# A Nanobody Against a Small CPxCG-Related Zinc Finger Protein

A glutamate closes the sequence of this target, a small CPxCG-related zinc finger protein from Porphyromonadaceae. It forms the tip of an acidic tail, at the edge of a site built from loops and short stretches of strand.

Target: MRAHRPLNFSFAEKPVNCPACGKNSVVDVVYAPMDEATAEAVRQGKLIQGNEDPSAPHPCWGCTSCGTVFFCEE

Starting nanobody: QVQLVESGGGLVQAGGSLRLSCAASRRYFTYYPMAWFRQAPGKEREFVAKISRKGRRTTYGDSVKGRFTISRDNAEYLVYLQMDSLKPEDTAVYYCAAAYPSSTSTDPSKYPYWGQGTQVTVSS

Here is the predicted structure of the unmutated complex.
């Protein structure tokens, strides 16, 4: 269970620093099935594995320091 | 393992039209911006067109702008490339590709997922 909800902020480009916590920890979110390369990138803090469930939100980026997620502009 | 499959290529006379399709095998590709690239023999892969994850924003390479239209149908997991006013210099293998969700790039190195390609040949 998570009480934290994704922020509804949208960005045209990947934020350099997390707009919530200020740290340089913003990485891409991917939705492909976990394979060895993706698992390694997630362990290294280079990617976040997102939730592909159609009912879930689908952000574009997340902060690995504070967990805040961010959406792409359309 | 290939999860994007292009189709619709073939031989066509200059001035003609073709419509390429890219079928994704999984729903999660609807969360990704998609693009078409092409590669002629002896040349580097060239950006053709890209479309945002919801389909509202499109971008075209200068050589195809005004002649090609990219679109997508997320309910059917499809991306299309309508190619009109075809020229012999459009002859190439055309590839469908998916970027990371955040990508705005036209650089093929920023696209982790690729189809196997479909040949388009435009005769003079």
């Amino acid at each position: 269970m998570r009480a934290h909800r994704p922020l509804n902020f949208s960005f045209a480009e990947k934020p350099v620093n997390c707009p919530a916590c200020g740290k340089n920890s913003v990485v891409d979110v991917v939705y492909a099935p976990m394979d060895e390369a993706t698992a390694e990138a997630v362990r290294q803090g280079k990617l976040i594995q997102g939730n592909e469930d159609p009912s879930a939100p689908h952000p574009c980026w997340g902060c690995t320091s504070c967990g805040t997620v961010f959406f792409c502009e359309e | 393992q290939v999860q994007l499959v292009e189709s619709g290529g073939g031989l066509v006379q200059a001035g003609g039209s073709l419509r390429l399709s890219c079928a994704a095998s999984r729903r999660y590709f609807t969360y990704y911006p998609m693009a078409w690239f092409r590669q002629a023999p002896g040349k580097e892969r060239e950006f053709v067109a890209k479309i945002s994850r919801k389909g509202r924003r499109t971008t075209y390479g200068d050589s195809v702008k005004g002649r090609f239209t990219i679109s997508r149908d997320n309910a059917e997991y499809l991306v299309y490339l309508q190619m009109d006013s075809l020229k012999p210099e459009d002859t190439a293998v055309y590839y469908c590709a998916a970027a990371y969700p955040s990508s705005t790039s036209t650089d093929p190195s920023k696209y982790p997922y690729w189809g196997q390609g479909t040949q388009v040949t435009v005769s003079s």

Every structure and binding verdict here comes from computation, with no experimental measurement behind it. Each design makes one or two swaps in the working design, the best found so far. Numbering is sequential along each chain and follows no antibody scheme. Residues belong to the nanobody, whose binding loops are CDR1, CDR2 and CDR3, unless marked as the target's.

## The acidic tail and the aromatic contacts

The first design combines R56A and Y113K. Arg56 in CDR2 lies against the target's terminal Glu74, and Tyr113 in CDR3 rests on target Ala32. Predicted binding comes out weaker than for the starting nanobody, and the model cannot place the variant reliably. Losing either the positive charge or the ring could be responsible.

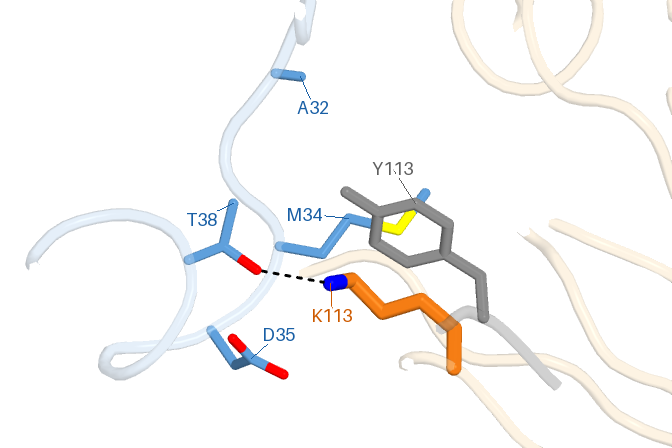
Y113K beside target Ala32, Met34, Asp35 and Thr38, with the old side chain gray, the new one orange and the target's residues blue. In every panel, a dashed line is a polar contact in that particular model; only those that persist from model to model count as bonds in the text.

Next come Y32W and Y100R. Tyr32 in CDR1 touches target Tyr31 and hydrogen-bonds to the target backbone at Tyr31 and Ala32, while Tyr100 in CDR3 covers target Asp28, Val30 and Leu47. The computed binding call is a loss, with no dependable arrangement of the partners. Tryptophan lacks tyrosine's hydroxyl, and arginine brings charge to a partly nonpolar patch, so either may be at fault.

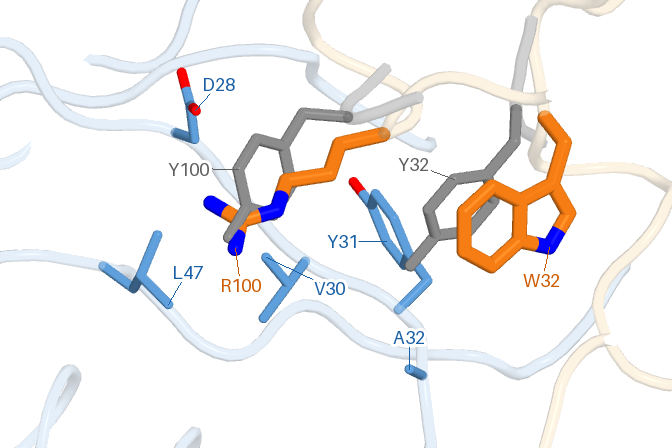
Y100R and Y32W with target Asp28, Val30, Tyr31, Ala32 and Leu47.

R26D and R57K alter two arginines: Arg26 in CDR1 grazes target Pro33 and Glu52, and Arg57 in CDR2 meets target Glu74. Modeling suggests that the pair loosens binding, and the new contacts are uncertain. Aspartate might repel target Glu52, or lysine might fit the tail less well.

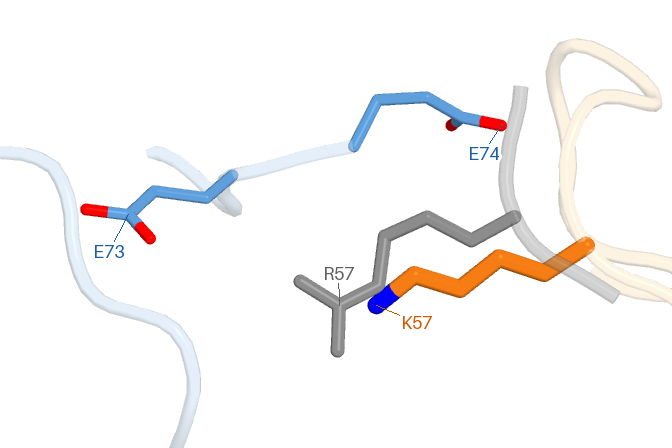
R57K beside target Glu73 and Glu74.

S52N replaces a CDR2 serine that hydrogen-bonds to target Glu74, and Y100I replaces the ring over target Asp28, Val30 and Leu47. Calculations indicate that the pair favors complex formation, and both swaps enter the working design. Asn52 only brushes target Glu73 and Glu74, while Ile100 keeps contact with target Asp28 and Val30. Ser102 loses its hydrogen bond to target Trp61, but Arg56 gains a salt bridge to target Glu74. That charge pair may explain the gain, though neither swap can be credited alone.

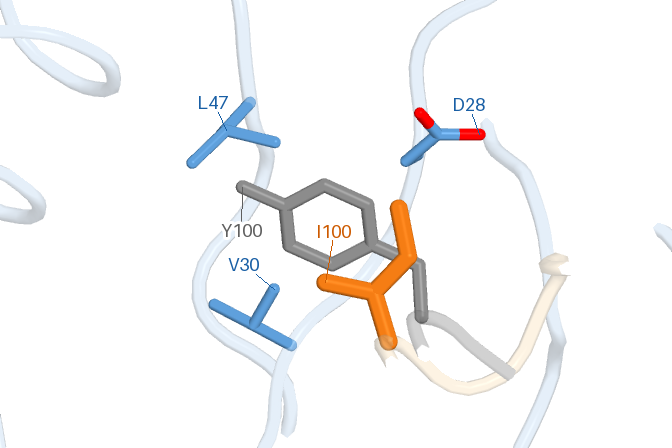
Y100I with target Asp28, Val30 and Leu47.

## CDR3 and the neighboring loops

S103D changes a CDR3 serine with no consistent target contact. Predicted binding comes out far weaker than for the working design, and no trustworthy complex emerges. The contacts do not explain this, though added negative charge may be unwelcome at an acidic site.

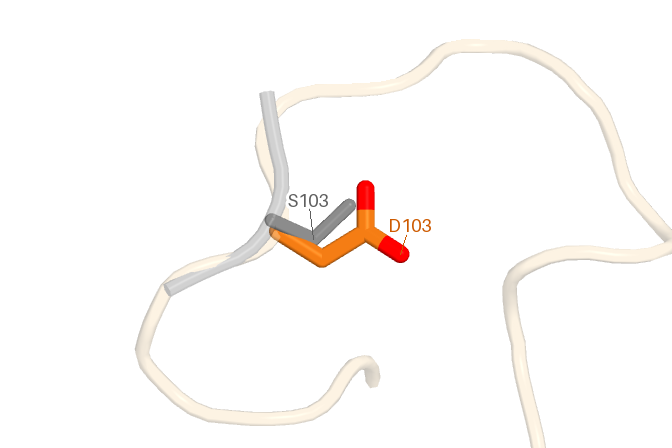
S103D, with no target residue near enough to draw.

Another design pairs S103D with R56K, changing both that serine and the arginine salt-bridged to target Glu74. The computed call is a large loss, without a reliable structure. Since S103D does comparable harm alone, the result says little about lysine.

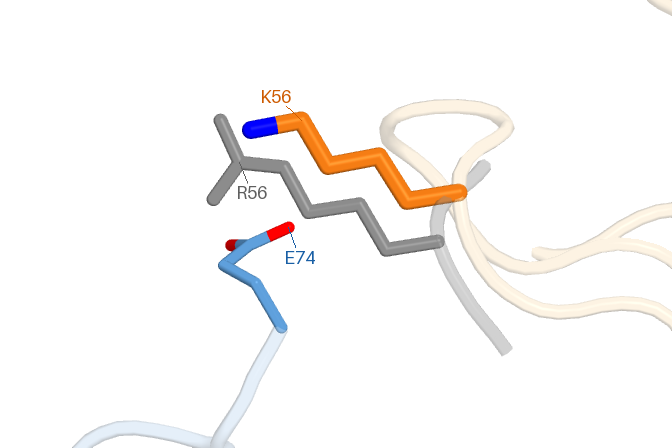
R56K beside target Glu74.

R56G and Y113R replace the side chains that meet target Glu74 and Ala32, respectively. Modeling suggests much looser binding and leaves the variant's placement unresolved. Glycine cannot form the salt bridge and makes a loop more flexible, which plausibly hurts, but removing the Tyr113 ring may also contribute.

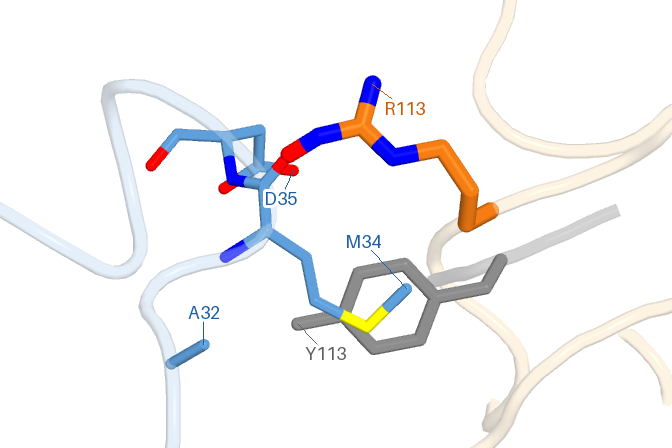
Y113R with target Ala32, Met34 and Asp35.

Y32L changes only the CDR1 tyrosine that bonds to the target backbone at Tyr31 and Ala32. Calculations indicate that it strongly disfavors complex formation, and no clear binding geometry remains. Leucine offers neither a hydroxyl for those bonds nor a ring to set against target Tyr31, so a merely hydrophobic side chain seems insufficient.

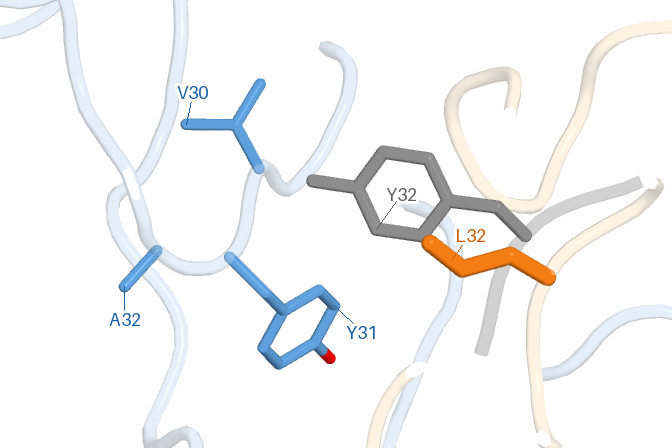
Y32L with target Val30, Tyr31 and Ala32.

## CDR2 at the chain end

N52A and R56K act on the asparagine that skims the target's tail and the arginine paired with target Glu74. Predicted binding comes out stronger, and both swaps are carried forward. Ala52 now sits against target Glu74, Lys56 preserves the salt bridge, and the backbones of Gly55 and Lys56 hydrogen-bond to that glutamate's backbone. Arg53 also reaches target Cys72.

Elsewhere, Tyr32 loses its bond to target Ala32, and Pro101 meets target Asp28 as Ile100 and Ser102 release it. A smaller residue at position 52 may let the tail settle closer to CDR2, although this design does not separate the two swaps.

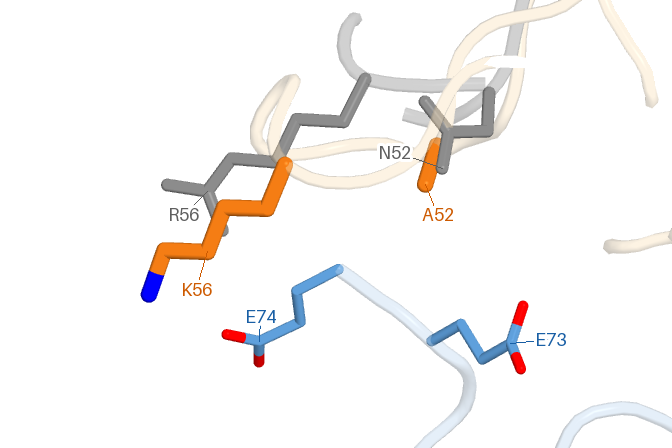
R56K and N52A beside target Glu73 and Glu74.

## CDR1 and the target's loops

Y31F and Y113E change two tyrosines. The nanobody's Tyr31 lies against target Tyr31, Glu52 and His58, hydrogen-bonding to that glutamate's backbone and to the histidine, whereas Tyr113 now only grazes target Ala32. The computed call is a loss. Phe31 keeps the packing without the hydrogen bonds, and Glu113 finds no lasting partner. Arg27 also leaves target Pro54, and Arg57 leaves target Glu74. The missing hydroxyl and the added negative charge are both plausible causes.

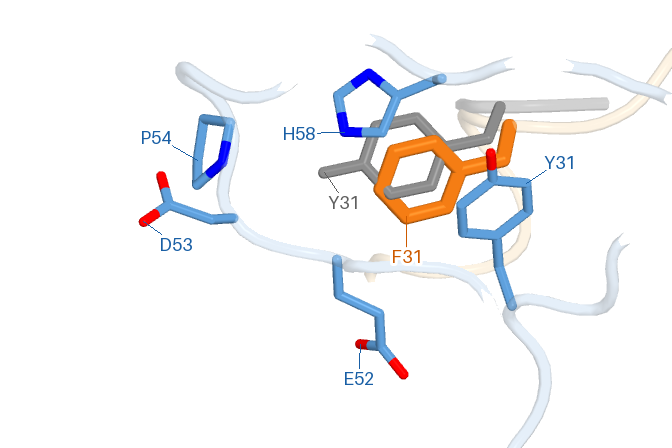
Y31F among target Tyr31, Glu52, Asp53, Pro54 and His58.

Y28W and S102T follow. Tyr28 in CDR1 spans target Tyr31, Ala32 and Pro33, and Ser102 in CDR3 lightly contacts target Cys60, Trp61 and Cys72. The modeled complex suggests looser binding. Thr102 settles against target Trp61, but Trp28 retains only target Ala32 and Pro33. The larger ring may fit this loop less well, though threonine's share is unknown.

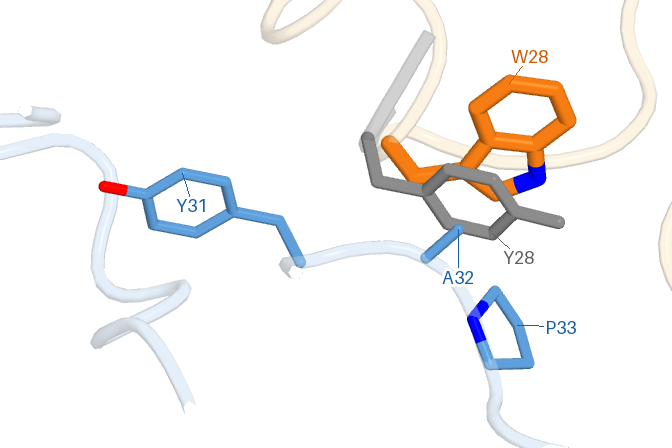
Y28W with target Tyr31, Ala32 and Pro33.

Y31N and R53F replace two partners of target His58: the CDR1 tyrosine bonded to it, and a CDR2 arginine that bonds to its backbone and also touches target Cys72. Calculations indicate that the pair strongly disfavors complex formation, and they yield no credible placement. Asparagine probably cannot reproduce the ring's packing, and phenylalanine has no side-chain hydrogen-bond donor.

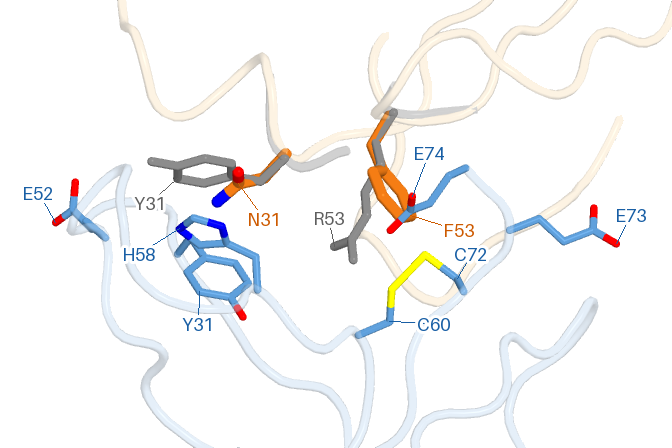
Y31N and R53F laid onto the earlier design's pose, near target Tyr31, Glu52, His58 and Cys72, among others.

## The target's strands, tail and exposed backbone

P101K replaces the CDR3 proline resting on target Asp28. Predicted binding comes out stronger, and the swap joins the working design. Lys101 makes only glancing contact with that aspartate, with no salt bridge, while Ser102 now nestles against target Cys60 and Trp61. Releasing proline's backbone constraint may let CDR3 seat better, and the positive charge may suit the acidic surroundings.

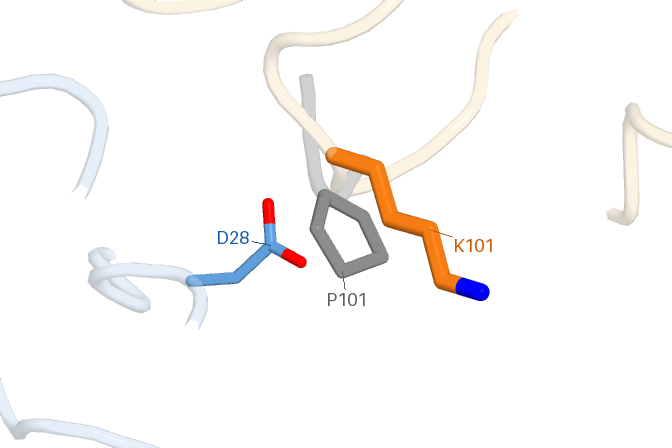
P101K beside target Asp28.

A52V and R57Q return to CDR2, where Ala52 meets target Glu74 and Arg57 lies along both tail glutamates, salt-bridged to target Glu73. The computed call is a large loss. Val52 still contacts target Glu74, but Gln57 scarcely reaches the tail. Target Glu74 loses its backbone bonds to Lys54 and Gly55 and its salt bridge to Lys56. Added bulk, lost charge or both may dislodge it.

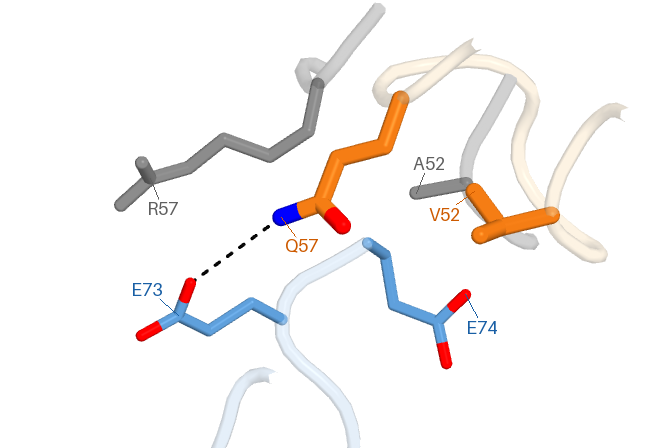
R57Q and A52V beside target Glu73 and Glu74.

Y32A removes the ring that touches target Tyr31 and now bonds to the target backbone at Val29 and Tyr31. The modeled complex suggests far looser binding. Ala32 makes no stable contact. Although Ile100 picks up target Val30, Arg27 loses target Pro54, and target Glu74 loses its contact with Ala52 and its backbone bond to Lys54. Together with Y32L, this suggests that the tyrosine helps position the whole interface.

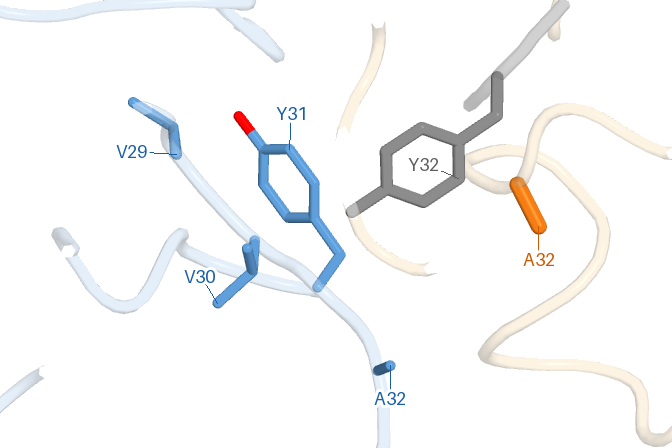
Y32A with target Val29, Val30, Tyr31 and Ala32.

A52S restores the original serine in place of the alanine touching target Glu74. Calculations indicate that this strongly disfavors complex formation. Ser52 has no persistent contact, and the backbone bonds from Lys54, Gly55 and Lys56 to target Glu74 disappear. This isolated swap supports a direct role for alanine, whose methyl group probably accommodates the closely held tail better than a slightly larger, polar side chain.

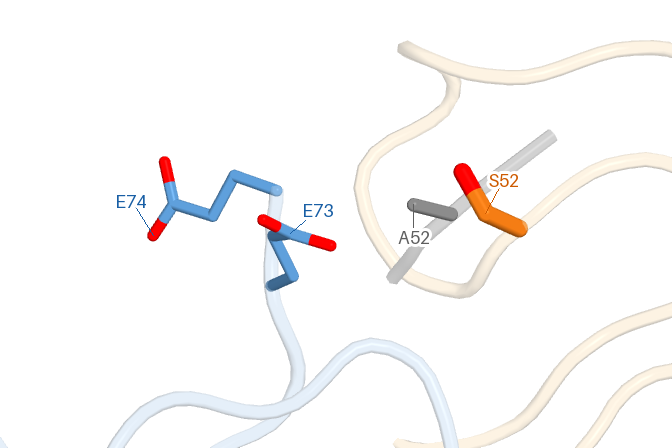
A52S beside target Glu73 and Glu74.

## The whole interface

The best design is the one produced by P101K, and it carries S52A, R56K, Y100I and P101K relative to the start. Its predicted binding is far better than the starting nanobody's, and its interface is modeled with moderate confidence.

Final nanobody: QVQLVESGGGLVQAGGSLRLSCAASRRYFTYYPMAWFRQAPGKEREFVAKIARKGKRTTYGDSVKGRFTISRDNAEYLVYLQMDSLKPEDTAVYYCAAAIKSSTSTDPSKYPYWGQGTQVTVSS

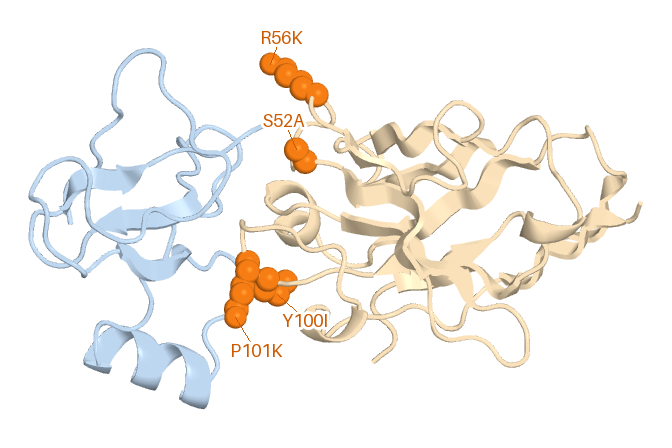
The whole final complex, with the target pale blue, the nanobody pale orange and side chains that differ from the start as orange spheres.

The predictions favor a CDR2 that holds the target's tail through both backbone bonds and charge: alanine at 52, the backbone of residues 54 to 56 against target Glu74, and positive side chains at 56 and 57 for target Glu74 and Glu73. Arg53 adds a hydrogen bond to the backbone of target His58.

In CDR1 they favor tyrosines, most clearly at 32, which combines ring packing with hydrogen bonds to the target backbone. The case for tyrosine at 28 and 31 rests on paired swaps. In CDR3, lysine is preferred to proline at 101, with Ser102 against target Cys60 and Trp61, while the separate value of Ile100 is unknown.

The clearest things to avoid are an aliphatic side chain at 32, serine in place of alanine at 52, and aspartate at 103. Paired swaps also caution against adding bulk at 52 or removing positive charge from CDR2.